Reading a Nanobody Interface, Swap by Swap

The target is inositol monophosphatase from Pseudomonadota: MIRETAAAELLPRFRNLSRDDVRQKRPNDFVTVADVAAEQRLASGLAKILPGVPVVGEEAVEDDAGLLDLIGRPGEMCWIVDPLDGTANFAAGRATFAIIVALVADGRTIGGWIFDVPNGRMAMALVGQGVTLDGTAVVGAPSVRSSAGFVGYRIRKAFDRQLPAVRRRGLGSVSTLRCAGIEYLEILAGRASFSIYRRTKPWDHAAGALMLAEAGGGAVRFDGGDYGPAQPIDAGLIGAPSQQALADVRAAFDALELPLLQPEED

The starting nanobody, numbered sequentially along its chain: QVQLVESGGGLVQSGDSLRLSCTASGRTSSIFIMGWYRQAPGKRRELVADILSESFINYADSVKGRFTISRDNTKDTVYLQMNSLKPEDTAVYYCNAFIAQELKSYWGKGTQVTVSS

Structure prediction before any mutation:
Amino acid sequence: MIRETAAAELLPRFRNLSRDDVRQKRPNDFVTVADVAAEQRLASGLAKILPGVPVVGEEAVEDDAGLLDLIGRPGEMCWIVDPLDGTANFAAGRATFAIIVALVADGRTIGGWIFDVPNGRMAMALVGQGVTLDGTAVVGAPSVRSSAGFVGYRIRKAFDRQLPAVRRRGLGSVSTLRCAGIEYLEILAGRASFSIYRRTKPWDHAAGALMLAEAGGGAVRFDGGDYGPAQPIDAGLIGAPSQQALADVRAAFDALELPLLQPEED
Amino acid sequence: QVQLVESGGGLVQSGDSLRLSCTASGRTSSIFIMGWYRQAPGKRRELVADILSESFINYADSVKGRFTISRDNTKDTVYLQMNSLKPEDTAVYYCNAFIAQELKSYWGKGTQVTVSS
Repeated sequence: MIRETAAAELLPRFRNLSRDDVRQKRPNDFVTVADVAAEQRLASGLAKILPGVPVVGEEAVEDDAGLLDLIGRPGEMCWIVDPLDGTANFAAGRATFAIIVALVADGRTIGGWIFDVPNGRMAMALVGQGVTLDGTAVVGAPSVRSSAGFVGYRIRKAFDRQLPAVRRRGLGSVSTLRCAGIEYLEILAGRASFSIYRRTKPWDHAAGALMLAEAGGGAVRFDGGDYGPAQPIDAGLIGAPSQQALADVRAAFDALELPLLQPEED
Repeated sequence: QVQLVESGGGLVQSGDSLRLSCTASGRTSSIFIMGWYRQAPGKRRELVADILSESFINYADSVKGRFTISRDNTKDTVYLQMNSLKPEDTAVYYCNAFIAQELKSYWGKGTQVTVSS
């Protein structure tokens, strides 16, 4: 299904969009005809796989924010989809974008899929069964040594200003690919060792958070609480593929002067 | 590929019990979620219950407290114990198996349950 959606709705439109095919929802927040078409195809297919389980899509929530209430219901299941993570990259012709699918039960993520569309890489995690990247089991990374990390653009300036202190704590350079799904795959592949995001939209993070936990690491909120797909969008998220890496990045994060950050809207 | 065979349906009276069974064959180690759905004439197929593990079980509101789903992975079998049956429970009951690696579900042919008043 995910591979078919990418082949039918994303790849034919990549580097083949007109100006009318792209709309800016908010500053740094775009949607294309490919996003909408991919979300509709995913929602239709997922509804046939588990009938009666609702699908919460990024674009559907834009039209009806009340759909977010479906994610945290006790005793219930829902799908969460990001039909095109990295829409700005896609619209600009940059080959860094993904499809993200998560399955939630009883307010907890129980399954996650991240598909790197341009490169054909698939990561999958099931609760209690670990995580695979292209069918190969991923075991948590070794302890962090001057390793790269991903820091979301909303807090990047504060992080860059304090980068020498971060490096003295054993963490390396920071960057962004502007695509959370691909950033999670780079962590699972061992090319990066942590991620930090201010905004935690569930369609960007539910699958990746499960994958880091199933690799032997985890994802925690800025306040120290455990990740949940129904958490407030501005609760923040720190992720790493091992408990040691998570502790190291947490210590570096706690040393930052983040009270200078302003609350962000959408 | 997975094949599913239901059994245990029949005609019973209101207040009676039935136990449905569904046995999977083929690549059964890949099954993540098993479940029971039902379809009454003229209605959409609806969830009755599904199970990942003893800790992850979901029931439709209409059957909570009356029906119990269980799973025996050594026999690749899912059961639905249906107690205190009502005429409203009359339907064809379908077994479902979800394969996460394929992102695909498999369905049985169904077993008829008829509850007379």

All structures and binding changes here are computed predictions, not measurements.

The first step swaps the binder's F to T at position 56 in CDR2 and S to M at position 105 in CDR3. F56 rests on target I110, while S105 touches target I49 and hydrogen-bonds to its backbone. Do these swaps leave the target bound more firmly?

Prediction: No, far less firmly. No reliable pose emerges. Losing an aromatic ring and a hydrogen-bonding hydroxyl could each hurt, and the starting sequence remains the working design.

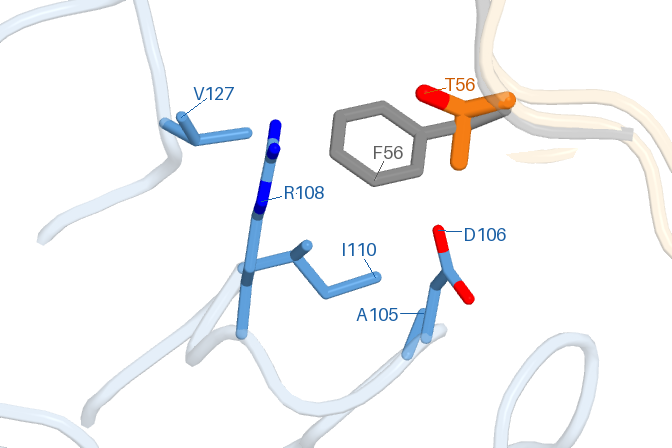
F to T at binder position 56, overlaid on the earlier pose near target R108 and I110, with the old side chain gray, the new orange and target residues blue. Throughout, dashed lines are the polar contacts of just the one model drawn; the text goes by what most predictions agree on, which may be fewer bonds.

Next come F to R at position 32 in CDR1 and A to W at position 100 in CDR3. F32 lies against target I110 and L126; A100 touches L126 and makes a backbone hydrogen bond to target W113. Does this pair strengthen or weaken binding?

Prediction: It weakens it greatly and is dropped. W100 keeps the bond and adds packing on target W113, M124 and A125, but R32 loses I110. A charged side chain probably suits this hydrophobic patch poorly, though the bulky W100 may share the blame.

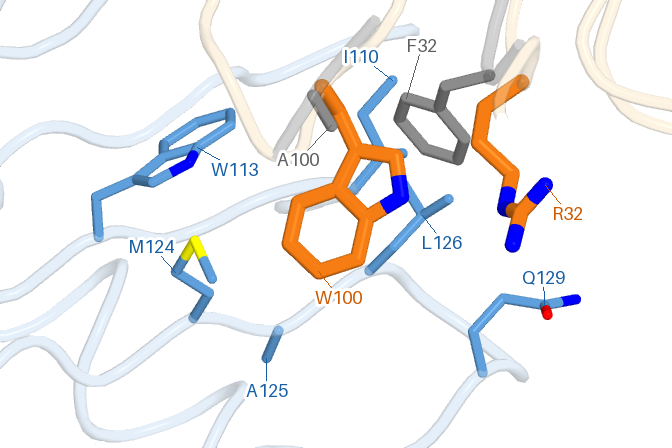
F to R at binder position 32 and A to W at 100, near target I110, W113 and L126.

Now CDR3 takes F to Y at position 98 and L to I at position 103. F98 contacts target I49, W79 and W113, and the binder's L103 nestles among target M1, I2, L46, W79 and W113. Does this reduce affinity?

Prediction: Yes, sharply, so neither swap stays. With no dependable pose, the cause is uncertain, but tyrosine's hydroxyl may fit badly among these nonpolar neighbors.

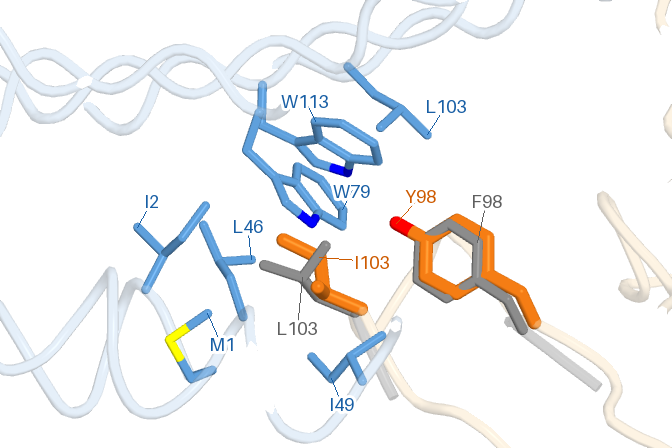
F to Y at binder position 98 and L to I at 103, near target I49, W79 and W113.

Consider F to I at position 32 with I to F at position 33, both in CDR1. F32 covers target I110 and L126, whereas I33 only grazes target M77, L103 and I110. Would the binder then hold on more firmly?

Prediction: No, much less firmly, and the pair is discarded. The pose is too uncertain to read, but a ring at 33 apparently cannot replace the ring at 32.

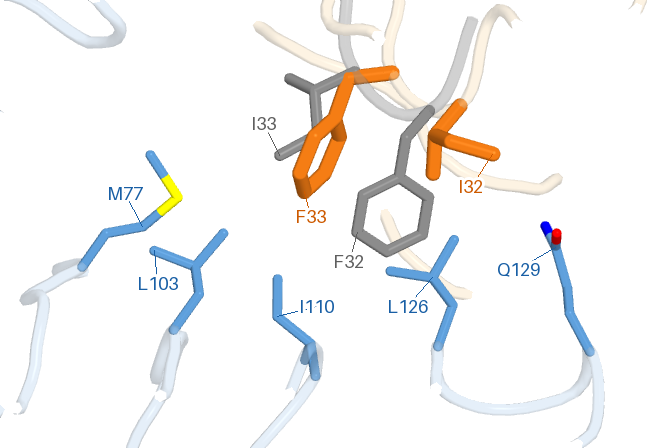
F to I at binder position 32 and I to F at 33, near target M77, I110 and L126.

Another step combines L to I at position 103 with S to M at position 105. The leucine occupies the pocket around target W79 and W113, and the serine bonds to the backbone of target I49. Is the target now bound more firmly?

Prediction: No, far less firmly, so the working design stands. Again there is no trustworthy pose. Both swaps have appeared in earlier losses, but never alone, so neither can be singled out.

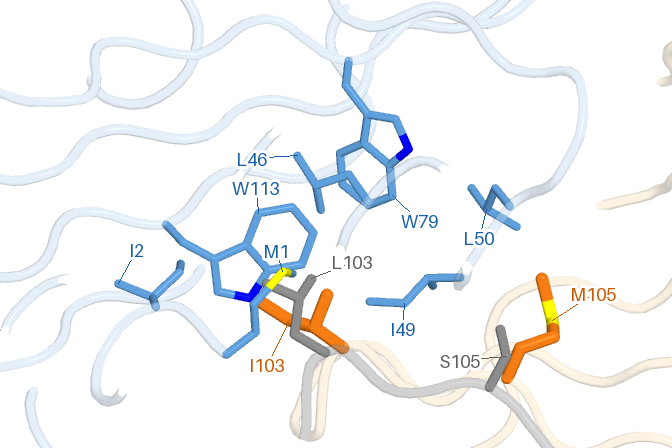
L to I at binder position 103 and S to M at 105, near target I49, W79 and W113.

Take D to E at position 50 in CDR2 and L to N at position 103. D50 hardly reaches target M77, while the leucine fills the hydrophobic pocket by target I2, L46 and W79. Will binding strengthen or weaken?

Prediction: It weakens severely, and both are left behind. E50 now packs on M77, but N103 only brushes the pocket's lining. A polar amide is probably a poor substitute for leucine here.

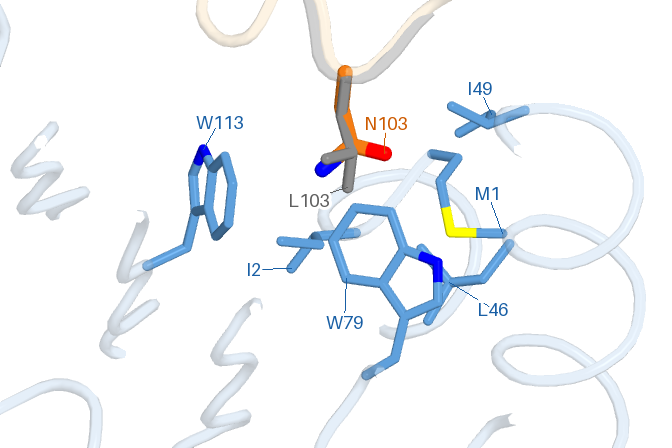
L to N at binder position 103, near target I2, L46, W79 and W113.

The next swaps are F to V at position 32 and F to L at position 56. Both rings lean on target I110, and F32 also meets target L126. Does affinity fall?

Prediction: Yes, it falls, and the pair is not kept. V32 retains only L126, and L56 moves to target D106. Gains elsewhere, including a hydrogen bond from binder Y37 to the backbone of target P51, apparently do not repay the loss of I110 packing.

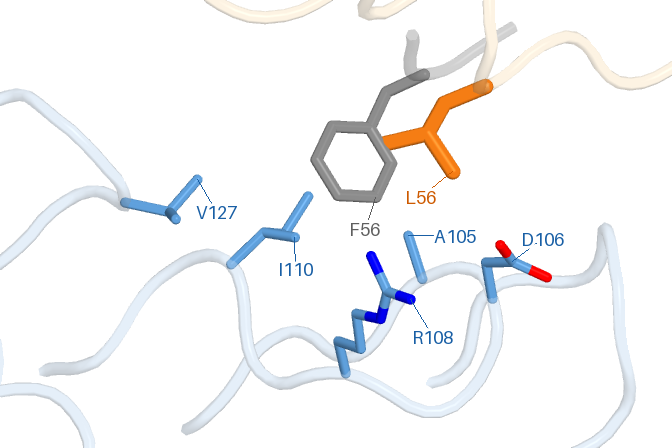
F to L at binder position 56, near target D106 and I110.

Suppose the binder takes F to W at position 32 and F to V at position 98. F32 sits on target I110 and L126, and F98 on target I49, W79 and W113. Would it grip more firmly?

Prediction: Yes, more firmly, and both swaps enter the working design. W32 spreads across target L103, I110, G111, W113 and L126, while V98 settles against target I49 and L50. Binder S105 loses its hydrogen bond. The broad indole plausibly covers the hydrophobic strands better, perhaps with the smaller valine making room, but the credit belongs to the pair.

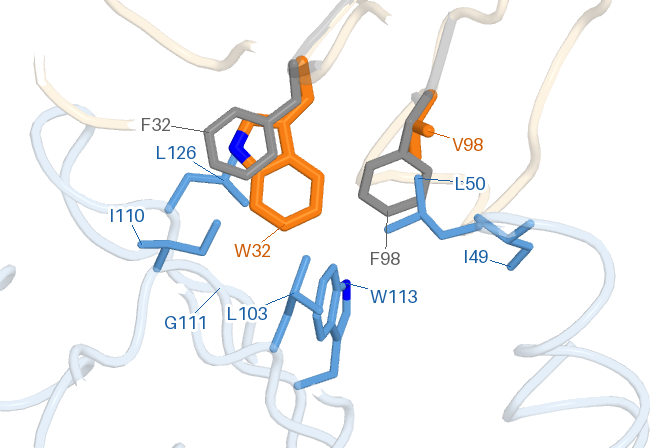
F to W at binder position 32 and F to V at 98, near target I49, I110, W113 and L126.

On this background come F to Q at position 56 and A to F at position 100. F56 now contacts target R108 and I110, and A100 still bonds to target W113 and touches L126. Is the hold any firmer?

Prediction: No, it is far looser, and neither is adopted. F100 keeps the backbone bond and adds packing on target W113, M124 and A125, but Q56 barely meets the target. Lost packing at 56 or crowding at 100 could be responsible.

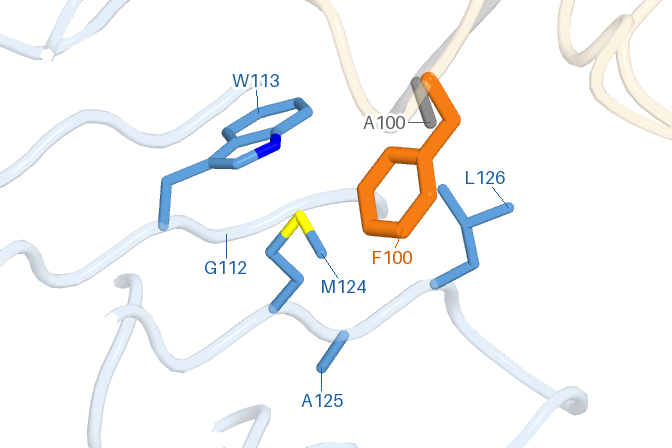
A to F at binder position 100, near target W113, M124, A125 and L126.

Then come W to R at position 32 and A to W at position 100. W32 spans the patch from target I110 to L126, and A100 holds the backbone bond to target W113. Does binding grow stronger or weaker?

Prediction: Much weaker, so W32 and A100 stay. R32 hydrogen-bonds to target Q129 but keeps only L126 of its old partners. W100 takes over much of the vacated surface yet loses the backbone bond, suggesting that the placement of the ring matters as well as the coverage.

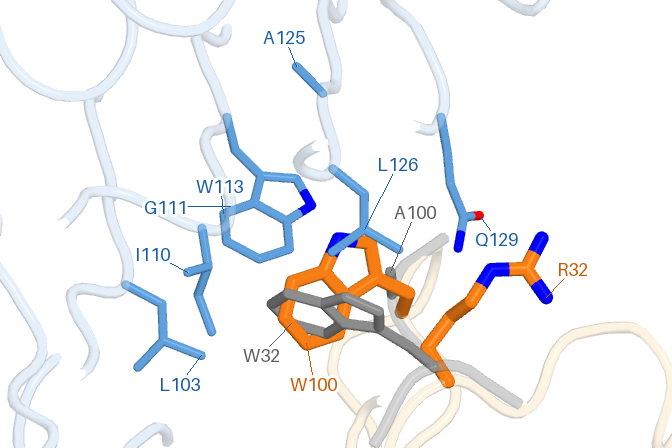
W to R at binder position 32 and A to W at 100, near target W113, L126 and Q129.

Now pair W to I at position 32 with Q to M at position 101 in CDR3. W32 lies over the patch around target I110 and W113, and Q101 rests on target M124. Do these swaps lower affinity?

Prediction: Yes, greatly, and they are set aside. I32 keeps just W113 and L126, and M101 scarcely touches M124. The pose shifts, taking binder F56 off I110 and binder W107 off target P51. Isoleucine may be too small to anchor this patch.

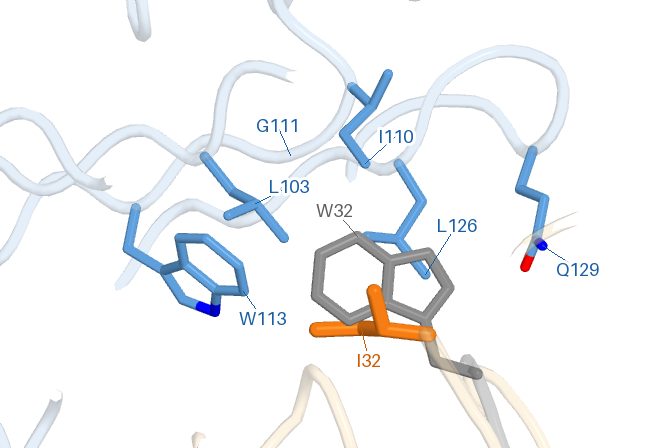
W to I at binder position 32, near target I110, W113 and L126.

In CDR2, try S to E at position 55 and F to R at position 56. S55 has no lasting contact, and F56 lies against target R108 and I110. Would the binder hold on more firmly?

Prediction: No, about as firmly as before, and the working design is unchanged. E55 also finds no steady partner. R56 still packs on I110 but brings its positive charge near R108, and binder L52 and N58 lose contacts. The contacts do not explain why this costs so little.

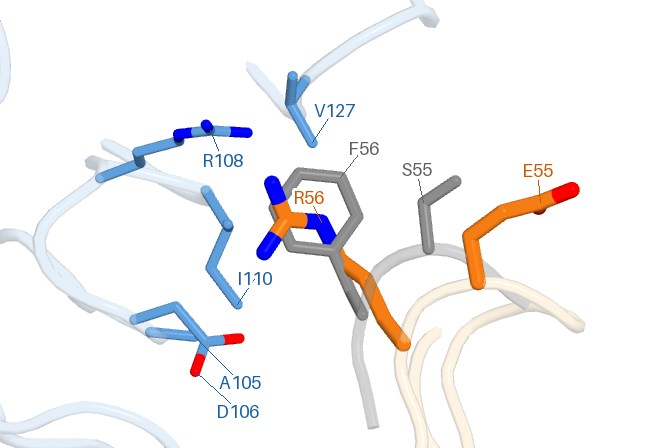
S to E at binder position 55 and F to R at 56, near target R108 and I110.

The next step makes N to Q at position 58 in CDR2 and L to I at position 103. N58 touches target M77, and the leucine now contacts target I2, I49, W79 and W113. Does the target end up more firmly bound?

Prediction: Yes, more firmly, and both are carried forward. The longer Q58 keeps its packing and hydrogen-bonds to the backbone of M77, while I103 adds target L46. Either may help. I103 appeared earlier in losing pairs, so its value may depend on the surrounding residues, or its partners may have caused those losses.

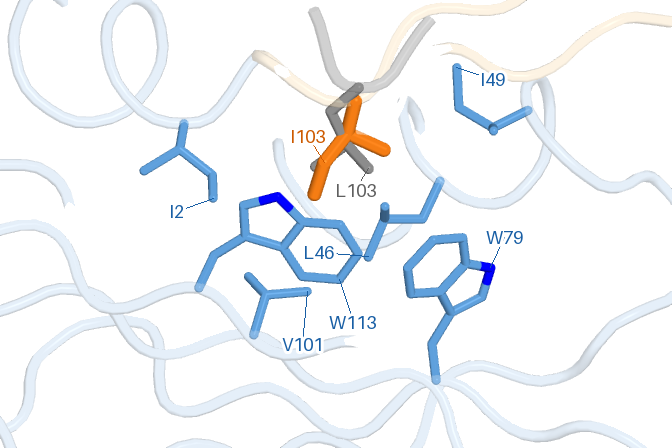
L to I at binder position 103, near target L46, I49, W79 and W113.

Consider I to F at position 33 with F to M at position 56. I33 skims target M77, L103 and I110, and F56 now rests on target M77 and A105. Is binding strengthened or weakened?

Prediction: Weakened, so the pair is dropped. F33 packs on target M77 and L103, and M56 moves to I110, but binder Q58 loses its hydrogen bond. Rearranged packing around M77 may be what breaks it.

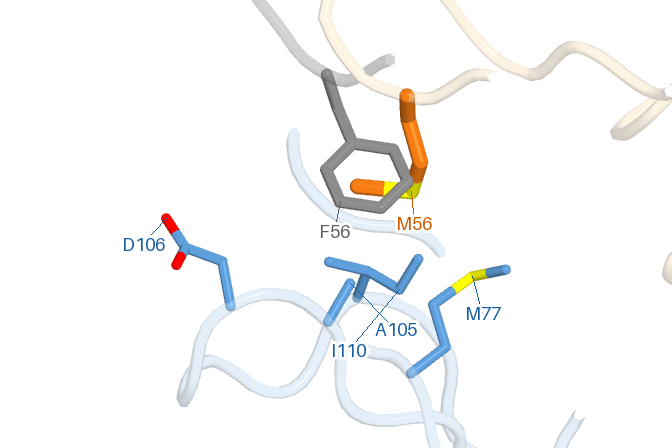
F to M at binder position 56, near target M77, A105 and I110.

The best design overall carries W32, Q58, V98 and I103, and is predicted to bind far better than the start, with a confidently modelled interface: QVQLVESGGGLVQSGDSLRLSCTASGRTSSIWIMGWYRQAPGKRRELVADILSESFIQYADSVKGRFTISRDNTKDTVYLQMNSLKPEDTAVYYCNAVIAQEIKSYWGKGTQVTVSS

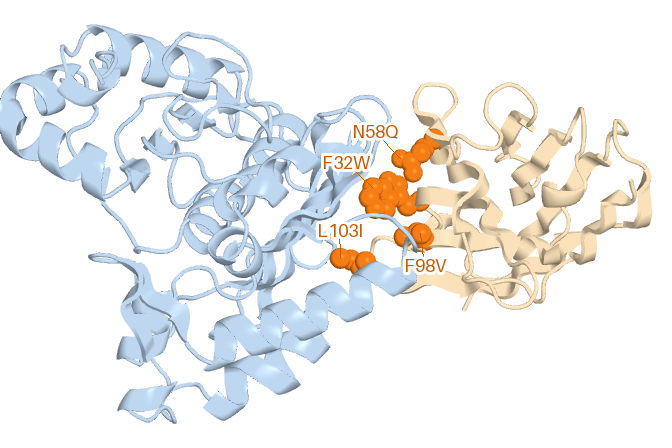
The final complex, with the target pale blue, the binder pale orange and the changed side chains as orange spheres.

The predictions favor hydrophobic packing on neighboring patches of this target. Binder position 32 suits a broad aromatic, tryptophan, over target I110, W113 and L126, accompanied by a compact valine at 98 against target I49 and L50. Position 103 suits a branched nonpolar side chain in the pocket of target I2, L46, W79 and W113. Around these, the favored binder keeps F56 and Q58 at target M77, a small A100 with its backbone bond to W113, a salt bridge from E102 to target R3, and framework residues Y37 and W107 on target P51.

The predictions argue against arginine or smaller aliphatic residues at 32, asparagine at 103, bulky rings at 33 or 100, and methionine at 105. Every swap came in a pair, so these cautions are inferences about individual positions.